Tuning a nanobody against a nonpolar patch of TilS

How do you grip a surface that offers almost no charge? This site on the tRNA lysidine(34) synthetase TilS, from an unclassified Chromobacterium, is mostly alanine, proline, glycine and leucine. A binder has to work largely with shape, nonpolar contact and hydrogen bonds to exposed backbone. All structures and binding effects here are computed, not measured.

The target, possibly one domain of the enzyme: PAAVPLAALDPTAECLVEEWGGVLSWEWRPRGLPAALLAQGLLLCPRQGGERLASAVGRKPVKNFLQEAGIAPPLRERWPLLCDAGGRLLALPGVAVDADLAAGPGWWPCWRPLPASSG

The starting nanobody: QVQLQESGGGLVQPGGSLRLSCSASGSISSFLVMGWYRQALGKQRELVANIFLDGSTFYIDSVKGRFTISRDNAKNMVYLQMNSLKPEDTAVYFCNAVRYNDDGKPGIVTYWGQGTQVTVSS

Modelled complex:
């Protein structure tokens, strides 16, 4: 699916992202994205290949994060990326937040894929 | 190939005003979001303001009420009106823009300008 701008996010509410067939939501956690970053507006982006995200032990491919989190293989290709308005990768919703960006308490993104509807 | 070019920087006294402009060369559709970032000597690049295609804007606290971002989608231009300038606004200002990938692959494409110097000094 195409990238989706998220210009008016309310982290206290669920956001249905119909183009992606899923619901984006947020939890307040000891390591999360600062509210100022959400206020800037975000982009929900498809994977293009080769993306990497910071972990405690260095930068790892996005594929590794998805495998380690137990994301089922059919879902991995279509798992959304969360980027800031300038195109910087911030998080894999439900899976990981960039360790370099999550310096303190903040908002942690969650992703709930929805079942296909029978139309 | 899309290129971003900033203009309008310069030397100005405290309390003065400048208007930065950024033009996108090349034949492309509208950008999802355009913005201005700045980098002061010895500092990391920071967001100043951005504006989405639907007109939604964001400003960092230190510039709210003094700076105004706007865009002209027909001309692929973004502007930053900077009023009541302070010495701490001294920096190289960079234009940024993000669009859909148009080569048949999913994703976004991100562009940065070369930067324009703004110096606020008496």

Numbering is sequential along each chain, not by an antibody scheme. The nanobody's CDR2 and framework residue L47 meet the target around A39, Q40 and G41, while CDR1 touches target A85. CDR3 reaches target A2 and A3 and the stretch from L43 to Q48. Every mutation is in the nanobody, and each mutant is compared with the reference, meaning the best design so far.

1. F52V with F58Y, both in CDR2, is far less likely to bind, by the model. F52 lies against target P5, A7 and G41, and F58 against target A39 and Q40. The mutant has no reliable pose. Valine removes nonpolar surface and tyrosine adds a hydroxyl, and either could be responsible.

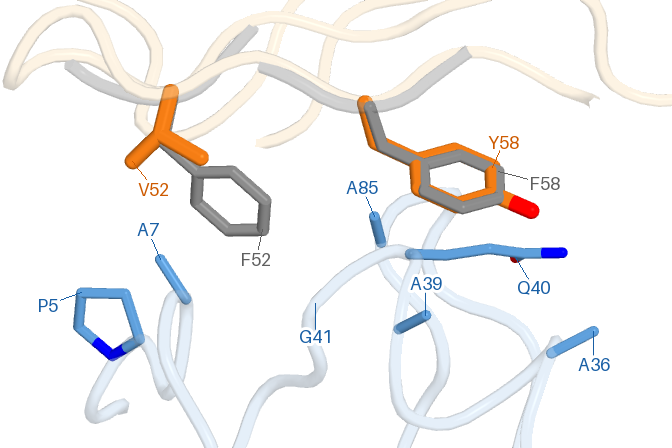
F52V and F58Y overlaid on the reference pose near target P5, A7, A39, Q40 and G41, with old side chains gray, new ones orange and target residues blue. The close-ups each come from a single predicted structure, whose polar contacts are dashed; a bond that most other predictions lack is treated as absent in the text.

2. F58Y with Y100W underperforms badly in silico. Y100, in CDR3, touches target A2 and A3 and hydrogen-bonds to the A3 backbone. Tryptophan is bulkier and lacks its hydroxyl, but with F58 also changed and no trustworthy pose, the cause stays open.

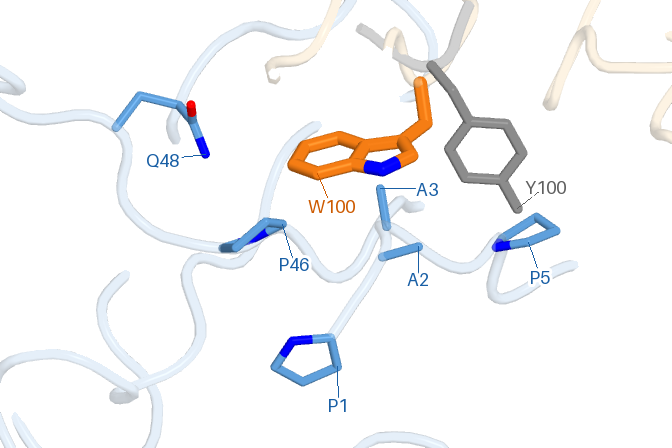
Y100W near target P1, A2, A3 and P46.

3. For D102R in CDR3, the predicted effect is strongly negative. D102 has no stable contact with the target, yet reversing its charge leaves the complex uncertain. The contacts don't explain this.

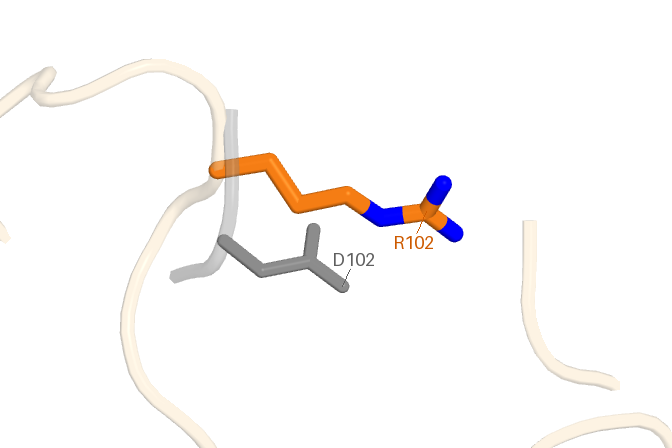
D102R, with no target residue close enough to draw.

4. T110S in CDR3 performs about the same in silico. T110 only grazes target G86 and G87, while serine, a methyl group smaller, hydrogen-bonds to the G86 backbone. That bond brings no evident gain, so T110 stays.

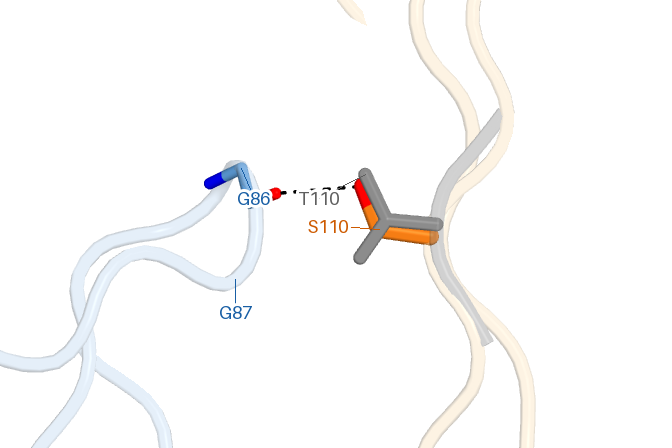
T110S beside target G86 and G87.

5. F52I is predicted to diminish binding sharply. The phenyl ring against target P5, A7 and G41 is gone, and the model cannot place the mutant with confidence. Isoleucine is nonpolar too, so this spot probably needs the reach or flat face of a ring.

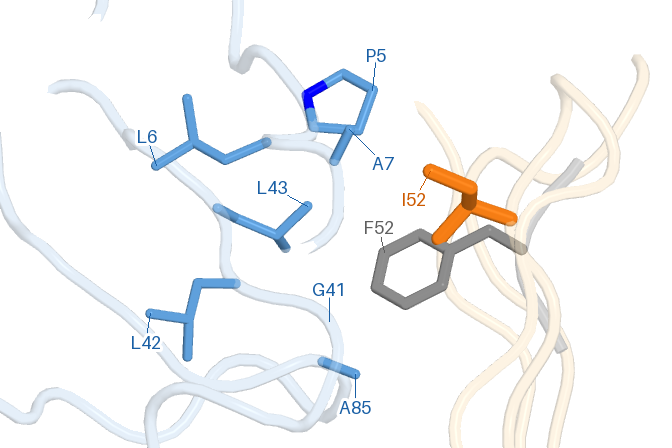
F52I among target P5, A7, G41 and L43.

6. F52W outperforms the reference in silico and replaces it. The indole keeps target P5 and G41, gives up A7 in this model, and adds L42, L43 and A85. It also hydrogen-bonds to the target's Q40 backbone, and the nanobody's framework Y37 gains a bond to the G86 backbone. A larger ring with an NH donor seems to fill space that phenylalanine leaves open.

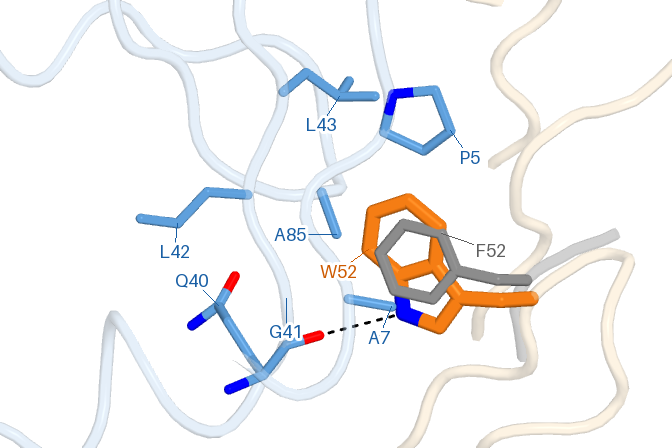
F52W among target P5, Q40, G41, L42, L43 and A85.

7. N50Y with F58Y, on the W52 reference, is much less likely to bind, by the model. N50, in CDR2, hydrogen-bonds to the backbone of target Q40, the residue that F58 also touches. No dependable pose emerges. Crowding around Q40 is plausible, though the mutations can't be separated.

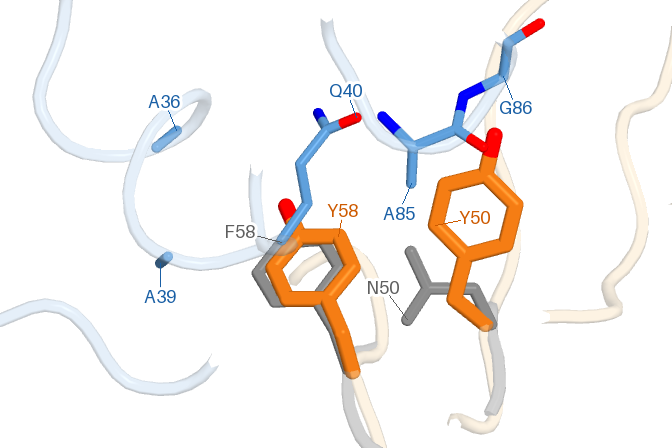
N50Y and F58Y overlaid on the reference pose near target A39, Q40 and A85.

8. N50Q alone has a strongly negative predicted effect. Glutamine keeps the amide but adds a methylene, and the model no longer settles on a complex. The bond to the target's Q40 backbone probably depends on asparagine's short reach.

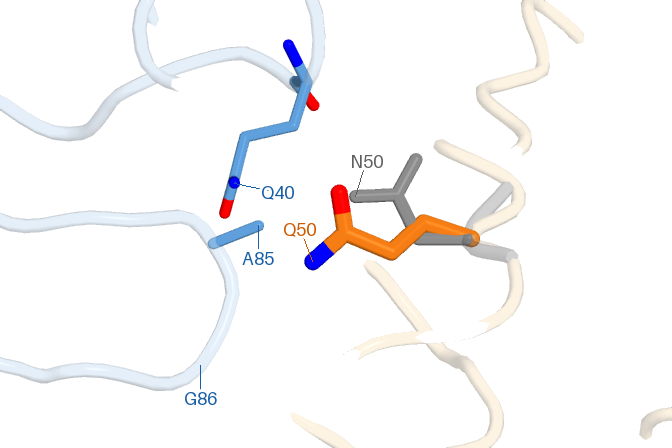
N50Q overlaid on the reference pose near target Q40, A85 and G86.

9. Y100W with G107A, both in CDR3, underperforms by a wide margin in silico. Y100 touches only target A3 in the current reference, whereas W100 covers P1, A2, A3 and P46. G107 skims target P46 and Q48, while A107 packs against Q48 and bonds to it through its own backbone. Nanobody I108 also gains target A3. These extra contacts don't explain the loss, though giving up glycine's flexibility might strain the loop.

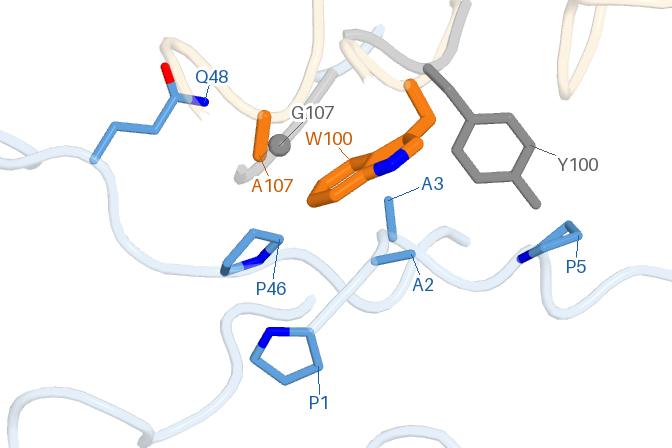
Y100W and G107A near target P1, A2, A3, P46 and Q48.

10. V33W in CDR1 is predicted to diminish binding greatly. V33 rests on target A85, and the mutant gives no convincing pose. There is probably too little room for an indole, especially as W52 also reaches A85.

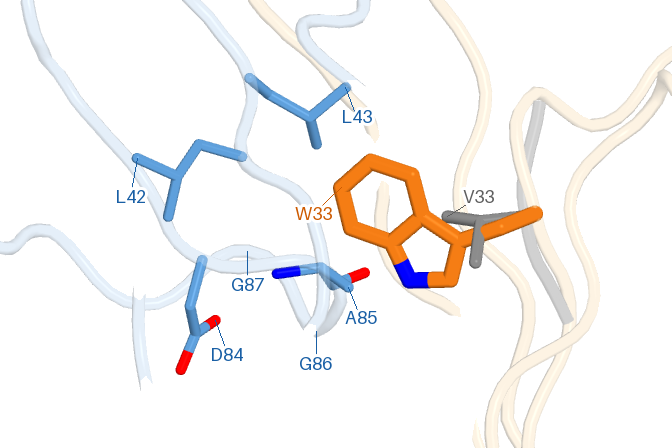
V33W overlaid on the reference pose near target L43, A85 and G86.

11. With N50F, the nanobody is far less likely to bind, by the model. A phenyl side chain cannot make asparagine's bond to the target's Q40 backbone, and the docking becomes uncertain. Together with N50Q, this suggests the position needs a side chain both short and polar.

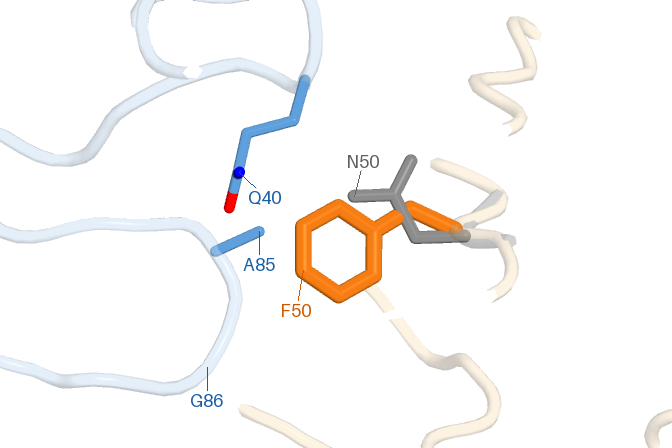
N50F overlaid on the reference pose near target Q40, A85 and G86.

12. Y100R with P106A, both in CDR3, is predicted to boost binding and becomes the reference. R100 keeps the packing on target A3 and adds a hydrogen bond to its backbone. A106 holds proline's contact with target P46 and gains a backbone bond to Q48. The starting design has both bonds, but the W52 reference lacks them. Nanobody L32 and V98 also pick up target L43. Arginine's flexible donor and the removal of proline's constraint may help the loop settle, but neither mutation is tested alone.

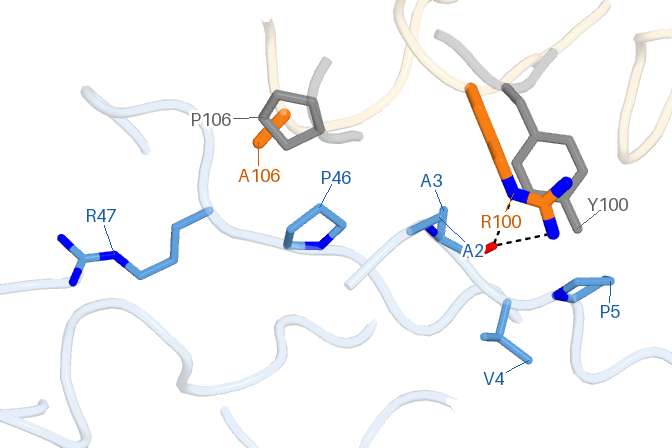
Y100R and P106A near target A3, P46 and R47.

13. For V33I with N50L, on this new reference, the predicted effect is heavily negative. Isoleucine adds bulk at target A85, and leucine removes the amide that bonds to the target's Q40 backbone. No pose is well supported. This fits the earlier results at both positions without singling out either.

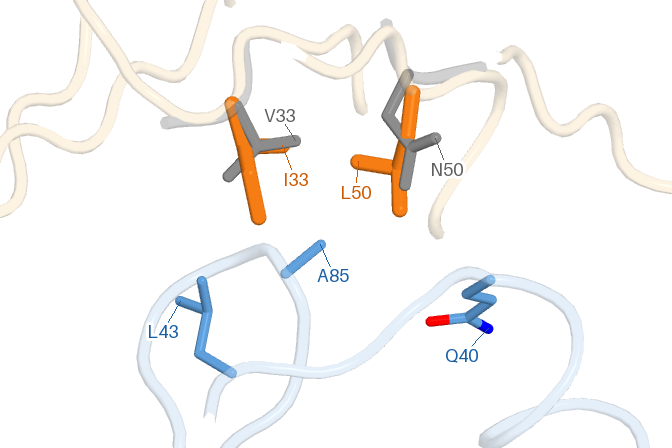
V33I and N50L overlaid on the reference pose near target Q40, L43 and A85.

14. D102R, now alongside W52, R100 and A106, leaves predicted binding essentially unchanged and is not kept. Neither aspartate nor arginine holds a lasting contact with the target. The contrast with mutant 3 suggests that the effect depends on the rest of the design.

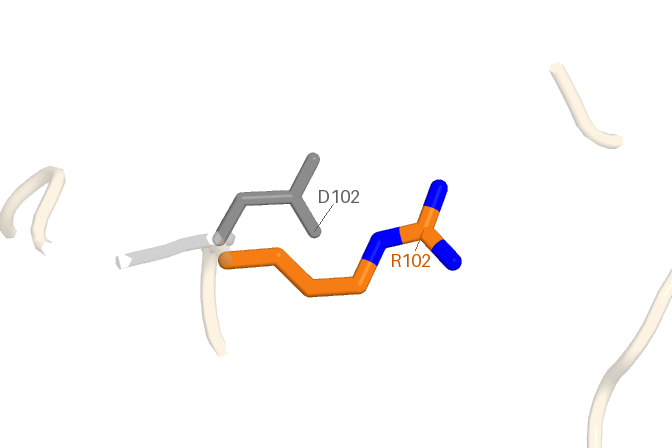
D102R, again with no target residue near enough to draw.

15. S56Y with F58L, both in CDR2, underperforms severely in silico. S56 only brushes target A7, while F58 covers A39 and Q40, and the mutant cannot be placed reliably. Added bulk at 56 or the missing ring at 58 could account for it.

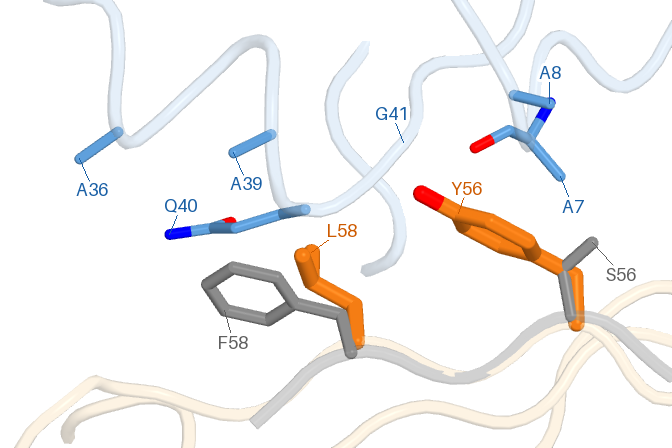
S56Y and F58L overlaid on the reference pose near target A7, A39 and Q40.

16. L32Y in CDR1 is predicted to diminish binding substantially. L32 sits against target P5 and L43, but tyrosine finds no consistent contact. The pose shifts, and R100 loses both its packing and its hydrogen bond at target A3. The longer, more polar side chain probably doesn't fit and displaces the nanobody.

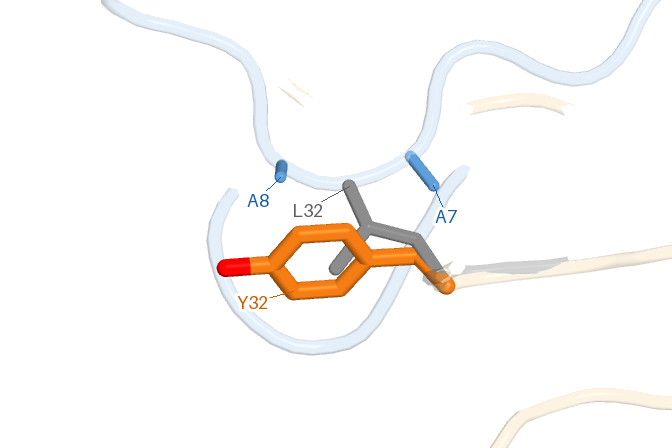
L32Y near target A7 and A8, with the old binder overlaid on the new pose.

The best design overall is mutant 12, carrying F52W, Y100R and P106A. It far outperforms the start in silico, and its interface is modelled with confidence.

Its sequence: QVQLQESGGGLVQPGGSLRLSCSASGSISSFLVMGWYRQALGKQRELVANIWLDGSTFYIDSVKGRFTISRDNAKNMVYLQMNSLKPEDTAVYFCNAVRRNDDGKAGIVTYWGQGTQVTVSS

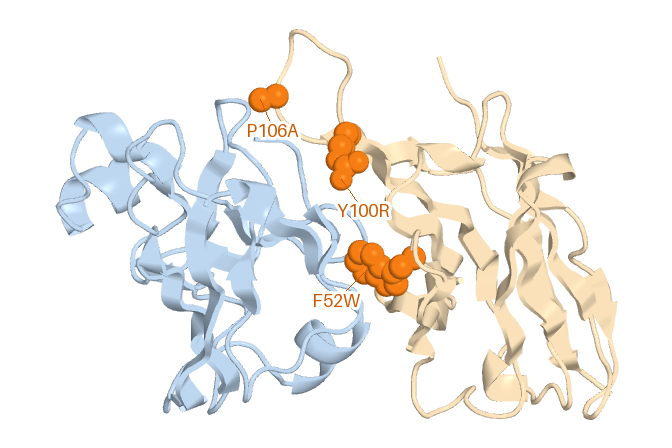
The final complex, with the target pale blue, the nanobody pale orange and the side chains that differ from the start as orange spheres.

So what does this target want? The predictions favor a large aromatic donor at nanobody position 52, where tryptophan spans target P5, A7, G41, L42, L43 and A85 and bonds to the Q40 backbone. Around it they favor asparagine at 50 and compact aliphatic residues, L32 and V33. F58 looks worth keeping against target A39 and Q40, although it is only ever changed alongside another position.

In CDR3 they favor R100 and A106 as a pair, bonding to target A3 and Q48. Nanobody V98 and I108 add nonpolar packing, and framework Y37 and L47 also contribute contacts, though none of these is varied. The predictions argue against an aliphatic residue at 52, longer or nonpolar residues at 50, large rings at 32 or 33, and assuming that more contacts make a better design.